# A minibinder for a DUF5615 domain-containing protein

The target was a DUF5615 domain-containing protein from an unclassified Aureispira, and the sequence used may be a single domain of it. The binding site centred on a strand near its C-terminus, together with neighbouring loops and helices.

Target sequence: MPHKFIAYRAVDSELIAAMRSNQHEVYYATELDADTSEEALCQKANGERYILLTGDKAFAQELYENQRIQFGLMLVDVREENVHARAKVVLDAIDENQDQLIGNFATVTKQSVRLKVIQGA

Starting minibinder, 94 residues: NNPFPYKKVAISAMKKLSPKKAERFIRKSKKAIKKFEGKGLRITLSRLVDEDGNETAVFHVAAPSKSYEALIEKFFDLIDEILEKVEAGPENAD

Co-folded model of the target and the binder:
Amino acid sequence: MPHKFIAYRAVDSELIAAMRSNQHEVYYATELDADTSEEALCQKANGERYILLTGDKAFAQELYENQRIQFGLMLVDVREENVHARAKVVLDAIDENQDQLIGNFATVTKQSVRLKVIQGA
Amino acid sequence: NNPFPYKKVAISAMKKLSPKKAERFIRKSKKAIKKFEGKGLRITLSRLVDEDGNETAVFHVAAPSKSYEALIEKFFDLIDEILEKVEAGPENAD
């Protein structure tokens, strides 16, 4: 089953395009509301069951530590220069770990997917 | 009561490795496990094969508290490095 994602901070446009081509419902934060505050984005993700997708490691850690995201959080940390290869790594990680994305903070690297349970999920 | 309640998981894809490289990755990973268990972690390695024949290595890490987070991340970084080097290395390395 496809998942719903909100992309915010340091997410390649090529990744978003590839995810959409694979039937995932993905929005840039600005597509949802140009004036959306960061707090409002988190509330939307939790209330409407979007996985928050980000490439910003410090931001992802802050969201996790402060329990600002409860439905699902994905950090993309793929060190690959080819943008299409990066997108493939992320798509494979989503397909292989679908059930484990909900309720978890998933960090995707080229080599592995690291999972940690979101407290309160 | 569980003395190791803080848990984290890493899932490493092995499908790009030849059988010989896969065994080398597992052997080197077991050495890393022994080292990090000596530092207070508890680590279980499982090998899984999916419906398409793709093999993965699953590392279940347990620790006494979240204060071990940095140590766990160092372990996962080492596993990723081992995988990268084994994949890139020669088929017949020792």
């Amino acid at each position: 089953m496809p998942h719903k994602f909100i992309a915010y901070r340091a997410v390649d446009s090529e990744l978003i395009a590839a995810m959409r081509s694979n039937q995932h419902e993905v929005y840039y934060a600005t597509e949802l509301d140009a004036d959306t505050s960061e707090e409002a984005l988190c509330q939307k993700a939790n209330g409407e069951r979007y996985i928050l997708l980000t490439g910003d490691k410090a931001f992802a850690q802050e969201l996790y530590e402060n329990q600002r995201i409860q439905f699902g959080l994905m950090l993309v940390d793929v060190r690959e220069e080819n943008v299409h290869a990066r997108a493939k790594v992320v798509l494979d990680a989503i397909d292989e770990n679908q059930d484990q994305l909900i309720g978890n903070f998933a960090t995707v690297t080229k080599q592995s997917v690291r999972l940690k349970v979101i407290q309160g999920a | 009561n569980n003395p190791f309640p803080y848990k984290k998981v890493a899932i490493s894809a092995m499908k790009k490795l030849s059988p010989k490289k896969a065994e080398r990755f597992i052997r080197k990973s077991k050495k890393a496990i022994k080292k990090f268990e000596g530092k207070g972690l508890r680590i279980t390695l499982s090998r899984l094969v999916d419906e398409d024949g793709n093999e993965t290595a699953v590392f279940h890490v347990a620790a006494p508290s979240k204060s071990y987070e940095a140590l766990i991340e160092k372990f996962f970084d080492l596993i990723d490095e081992i995988l990268e080097k084994v994949e890139a290395g020669p088929e017949n390395a020792d």

All structures and binding effects described here were computed rather than measured.

In the starting model, strand 1 of the binder paired with the target strand through backbone hydrogen bonds, from V9 to target L115 and from I11 to target V113. Helix 2 of the binder offered acidic side chains to target R114 and K116. Each variant was made from, and compared with, the best design so far, called the reference. Residues belong to the binder unless marked as the target's.

## Strand 1 and the acidic face of helix 2

The first variant was A10M/E73A. On strand 1, A10 had only grazed target V113 and R114, while E73 on helix 2 had formed a salt bridge with that arginine. Given these replacements, binding was expected to be greatly diminished, and the binder could not be placed reliably. Alanine cannot supply the bridging charge, but its effect could not be separated from that of the methionine.

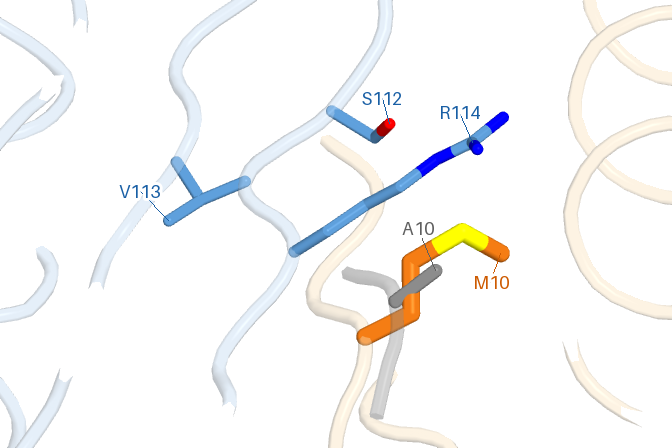
A10M beside target S112, V113 and R114, with the old side chain gray, the new one orange and target residues blue. The close-ups each come from a single predicted structure, whose polar contacts are dashed; the text follows the consensus of the predictions, so the two can differ.

The binder was next altered by E69A/E84D, both on helix 2. E69 had paired with target K116, and E84 had brushed target Q111. The predicted grip was greatly loosened, with no dependable binding geometry. Losing the charge opposite the lysine was a plausible cause, though it was not tested alone.

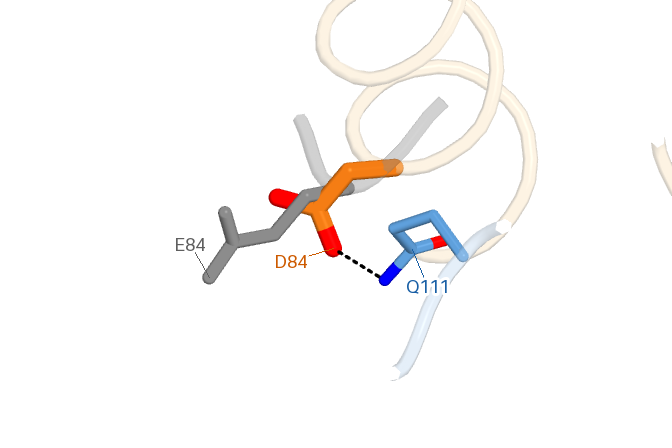
E84D beside target Q111.

I11K/S12V changed adjacent strand residues: I11, whose backbone bonded to target V113, and S12, in light contact with target Q111 and S112. The computed outcome for engagement was a large loss, and the complex was poorly defined. A charged lysine may have been costly to accommodate beside the paired strands, where isoleucine had offered a nonpolar surface.

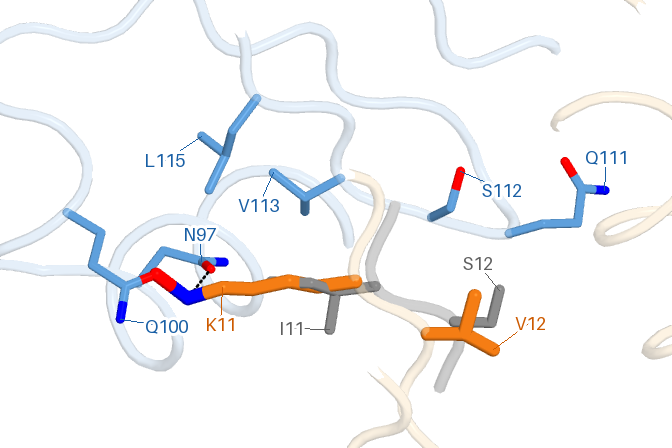
I11K/S12V with target N97, Q100, Q111, S112, V113 and L115.

E73W/D80H replaced two acidic partners of target R114. D80 had also hydrogen-bonded to target T109 and S112 and rested against target Q111. The modelled interface was plausibly far less stable, and no trustworthy arrangement emerged. Neither new ring carries a negative charge, so the arginine probably lost much of its electrostatic support.

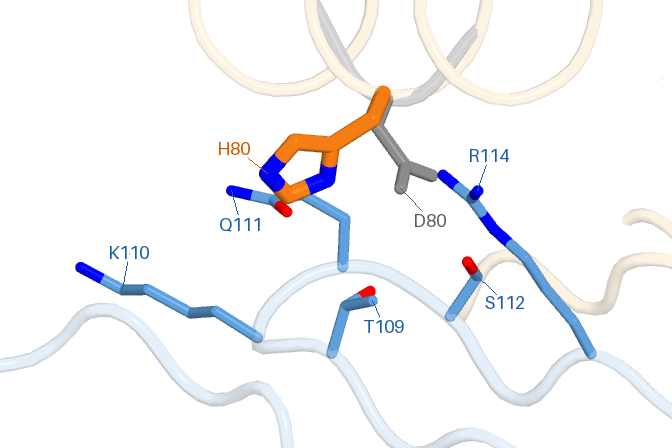
D80H, overlaid on the reference pose, with target T109, K110, Q111, S112 and R114.

A10D/K15H involved the alanine near target V113 and R114, and a loop lysine that had formed salt bridges with target D92 and E96. Swapping in this pair left a much weaker predicted binder, whose position was uncertain. Aspartate is a poor strand former and histidine is mostly uncharged at neutral pH, so either could have contributed.

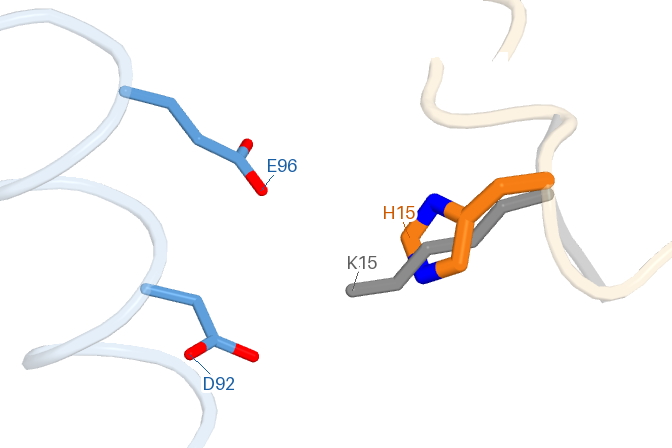
K15H, overlaid on the reference pose, with target D92 and E96.

## Around target Q111

A13L/E84Y replaced a strand residue and a helix residue that had each just reached target Q111. The pair was worth a look because it severely impaired predicted binding, despite those modest contacts. No reliable complex was available to explain this, although the larger side chains may not have fitted. The starting design remained the reference.

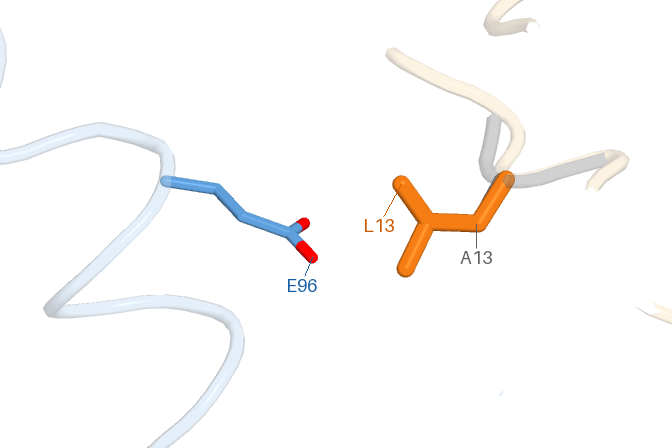
A13L, overlaid on the reference pose, near target E96.

S12V/A13P changed the end of strand 1, where S12 had grazed target Q111 and S112, and A13 had grazed the same glutamine. Given this pair, binding was expected to be greatly improved, and the variant became the reference.

The contacts did not explain the gain. V12 kept the same light contacts, P13 added only a faint one with target E96, and the salt bridges from K15 to target D92 and from K66 to target E65 disappeared. Valine favors extended backbones and proline restricts backbone rotation, so together they may have held the strand end in a shape suited to pairing. S12V had also been in the unfavorable I11K/S12V variant, so it did not guarantee a gain.

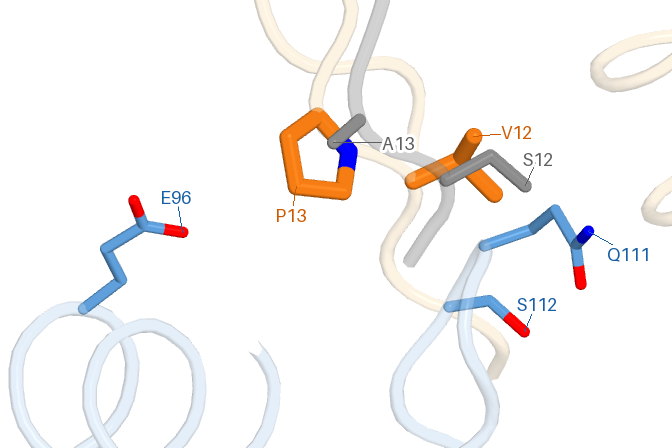
S12V/A13P with target E96, Q111 and S112.

With V12 and P13 carried forward, the binder was altered by D80P/E84W. D80 had engaged target T109, Q111, S112 and R114, whereas E84 had merely skimmed target Q111. The predicted grip was greatly loosened, and the binder had no well-defined placement. Proline cannot make aspartate's polar contacts and tends to disrupt helices, which made it the likelier cause, though the tryptophan could also have mattered.

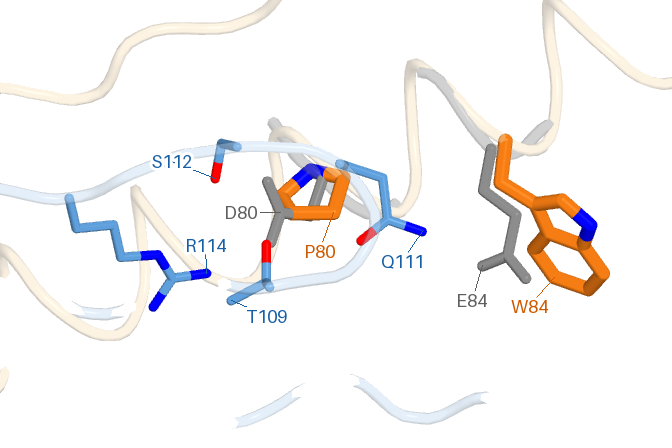
D80P/E84W, overlaid on the reference pose, with target T109, Q111, S112 and R114.

## Along the target strand, from V113 to K116

I11Y/D77G replaced the isoleucine paired with target V113 and an aspartate bridged to target R114. The outcome for engagement was a large predicted loss, with no credible model of the complex. Glycine removed a charge and may have destabilized helix 2, while tyrosine may have been too bulky for the strand position.

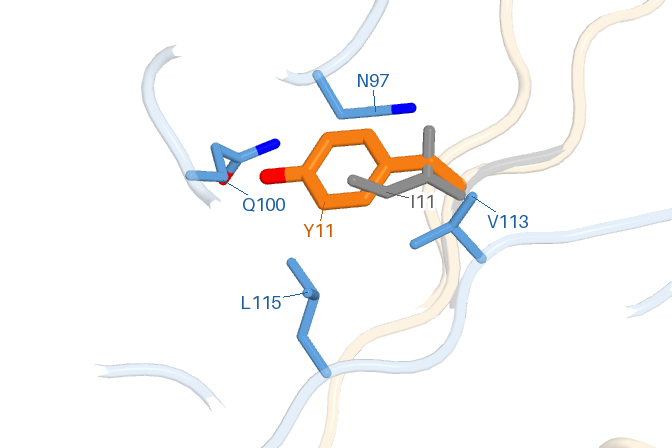
I11Y, overlaid on the reference pose, with target N97, Q100, V113 and L115.

K8N/A10M changed a lysine that had lain against the like-charged target K116, along with the alanine near target V113 and R114. The modelled interface was plausibly about as stable as before, and the reference was kept. N8 made only slight contact with target L115 and K116, and M10 settled against target S112. K66 regained its bridge to target E65, but D80 lost its hydrogen bond to target T109 and its packing against target Q111. Relief of charge repulsion may have been offset by these losses.

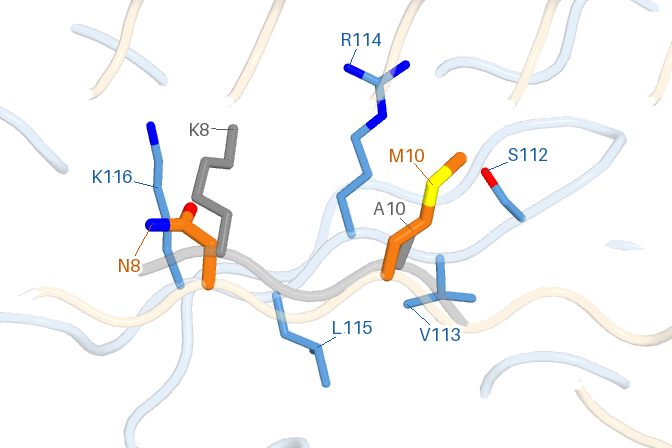
K8N/A10M along target S112, V113, R114, L115 and K116.

I11V/F76R shortened the residue paired with target V113 and replaced F76, which in the reference lay against target R114 and made a backbone hydrogen bond with it. Swapping these in left a much weaker predicted binder that could not be positioned with confidence. An arginine in place of the ring probably repelled the target arginine, although trimming I11 may have had its own cost.

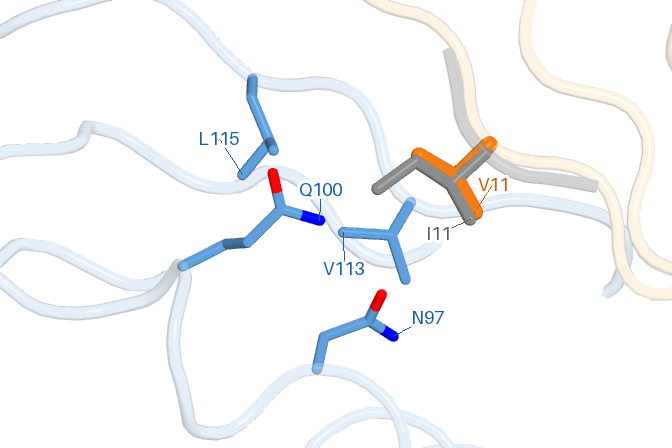
I11V, overlaid on the reference pose, with target N97, Q100, V113 and L115.

K8T/E51K replaced the lysine beside target K116 and a loop glutamate with no persistent target contact. This pair merited attention because it improved predicted binding, and both replacements were carried into the new reference. T8 still packed against target K116, now without a like charge, while K51 made no lasting contact. E73 switched its salt bridge from target R114 to target K57. Neutral, strand-favoring threonine offered the more direct explanation, but an indirect contribution from K51 could not be excluded.

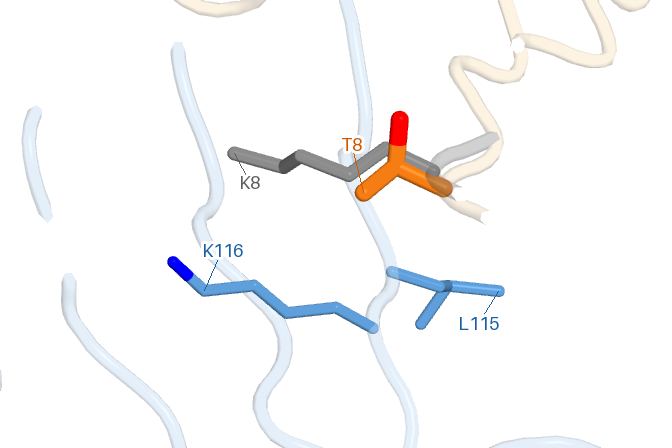
K8T beside target L115 and K116.

## Strand and helix contacts around target S112 and R114

A10L/E84D enlarged the alanine that had grazed target V113 and R114 and shortened the glutamate near target Q111. Given these replacements, binding was expected to be diminished, and neither was kept. L10 pressed against target S112 and R114, I11 gained packing against target L115, and D84 stayed in light contact with target Q111. However, E73 lost its bridge to target K57, and the hydrogen bonds from F76 to target R114 and from D80 to target T109 disappeared. The added bulk may have disturbed the seating of helix 2.

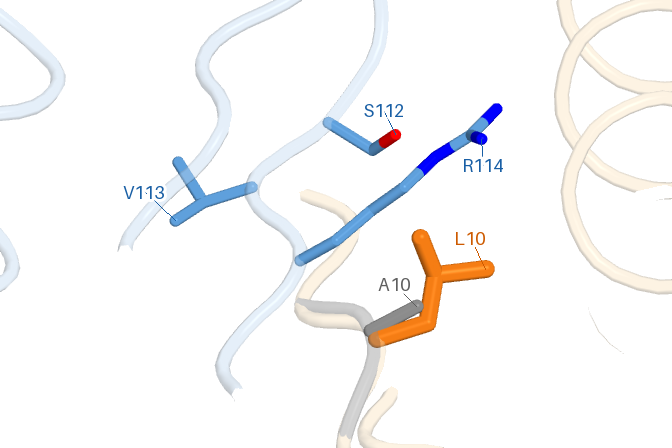
A10L with target S112, V113 and R114.

The binder was then altered by A10M/I11K, at the alanine near target V113 and R114 and the isoleucine bonded to target V113. Its computed grip was greatly loosened. M10 lay against target S112, while K11 kept the backbone bond, hydrogen-bonded to target N97 and Q100, and packed against that asparagine. E73 returned from target K57 to target R114, and the same F76 and D80 hydrogen bonds were lost again. Since A10M had been tolerated alongside K8N, suspicion fell more on the lysine, whose new bonds may not have repaid the cost of taking its charge out of water.

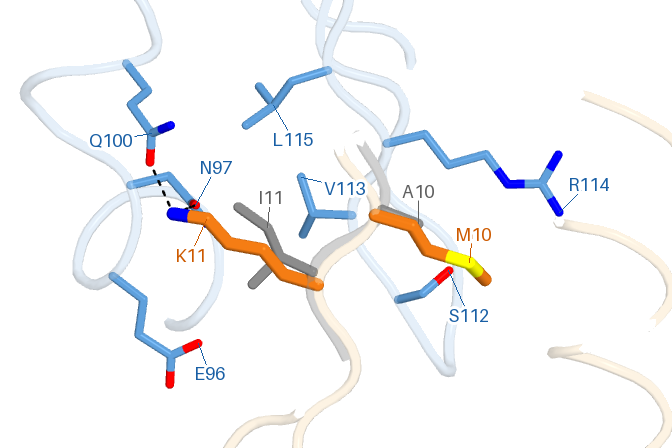
A10M/I11K with target N97, Q100, S112, V113 and R114 among the residues drawn.

T8S/E84H replaced the threonine resting against target K116 and the glutamate at the fringe of target Q111. The predicted outcome for engagement was essentially no change, so the reference stood. S8 only brushed target L115 and K116, and H84 remained marginal to target Q111. This suggested that close packing at position 8 and an acid at position 84 were dispensable, unless their effects cancelled.

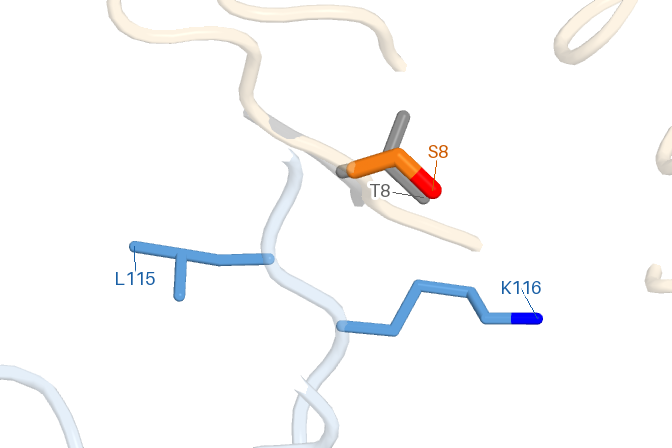
T8S beside target L115 and K116.

F76W/D80E enlarged two partners of target R114 while preserving their chemical classes. D80 had also contacted target T109, Q111 and S112. The modelled interface was plausibly far less stable. W76 still lay against the arginine but lost the backbone hydrogen bond, and E80 kept the aspartate's contacts. D77 lost its bridge to target R114, while E73 moved to that arginine from target K57. The larger side chains may have upset a closely fitted arrangement, even with suitable chemistry.

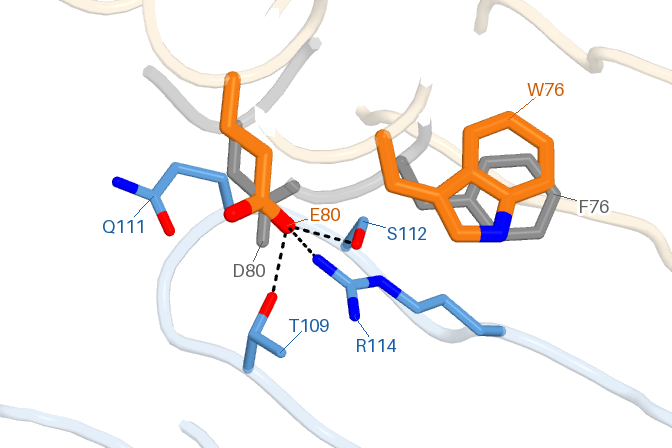
F76W/D80E with target T109, Q111, S112 and R114.

## The whole interface

The best design carried K8T/S12V/A13P/E51K. It was predicted to bind far better than the start, and its interface was modelled with confidence.

Final sequence: NNPFPYKTVAIVPMKKLSPKKAERFIRKSKKAIKKFEGKGLRITLSRLVDKDGNETAVFHVAAPSKSYEALIEKFFDLIDEILEKVEAGPENAD

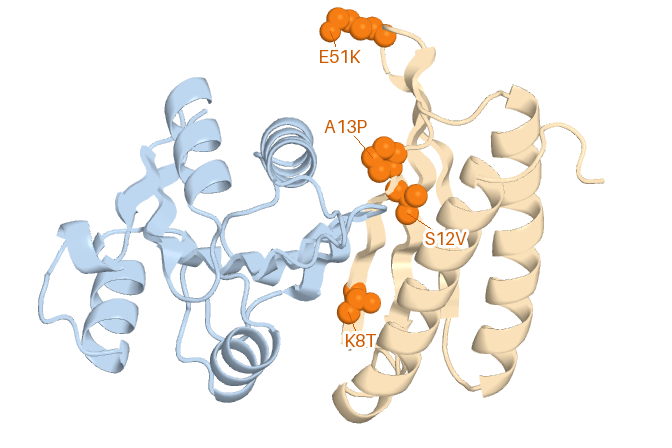
The final complex, with the target pale blue, the binder pale orange and side chains that differ from the start as orange spheres.

The predictions favored a binder strand paired with target L115 and V113 through the backbones of V9 and I11. Along it, they preferred a small neutral residue at position 8 beside target K116, alanine at 10 (methionine was tolerated in one pairing), isoleucine at 11, and valine with proline at 12 and 13. Just beyond, K15 met target E96.

On helix 2, they favored acids facing the target's positive charges: E69 for target K116, E73 for target K57, and D77 and D80 for target R114. F76 lay against that arginine, D80 also bonded to target T109 and S112, and L83 rested against target Q111. Because replacements came in pairs, these individual preferences remained inferences. Taken together, the predictions argued against removing those acids, placing a positive charge at 11 or 76, putting proline in helix 2, or enlarging the side chains around target R114.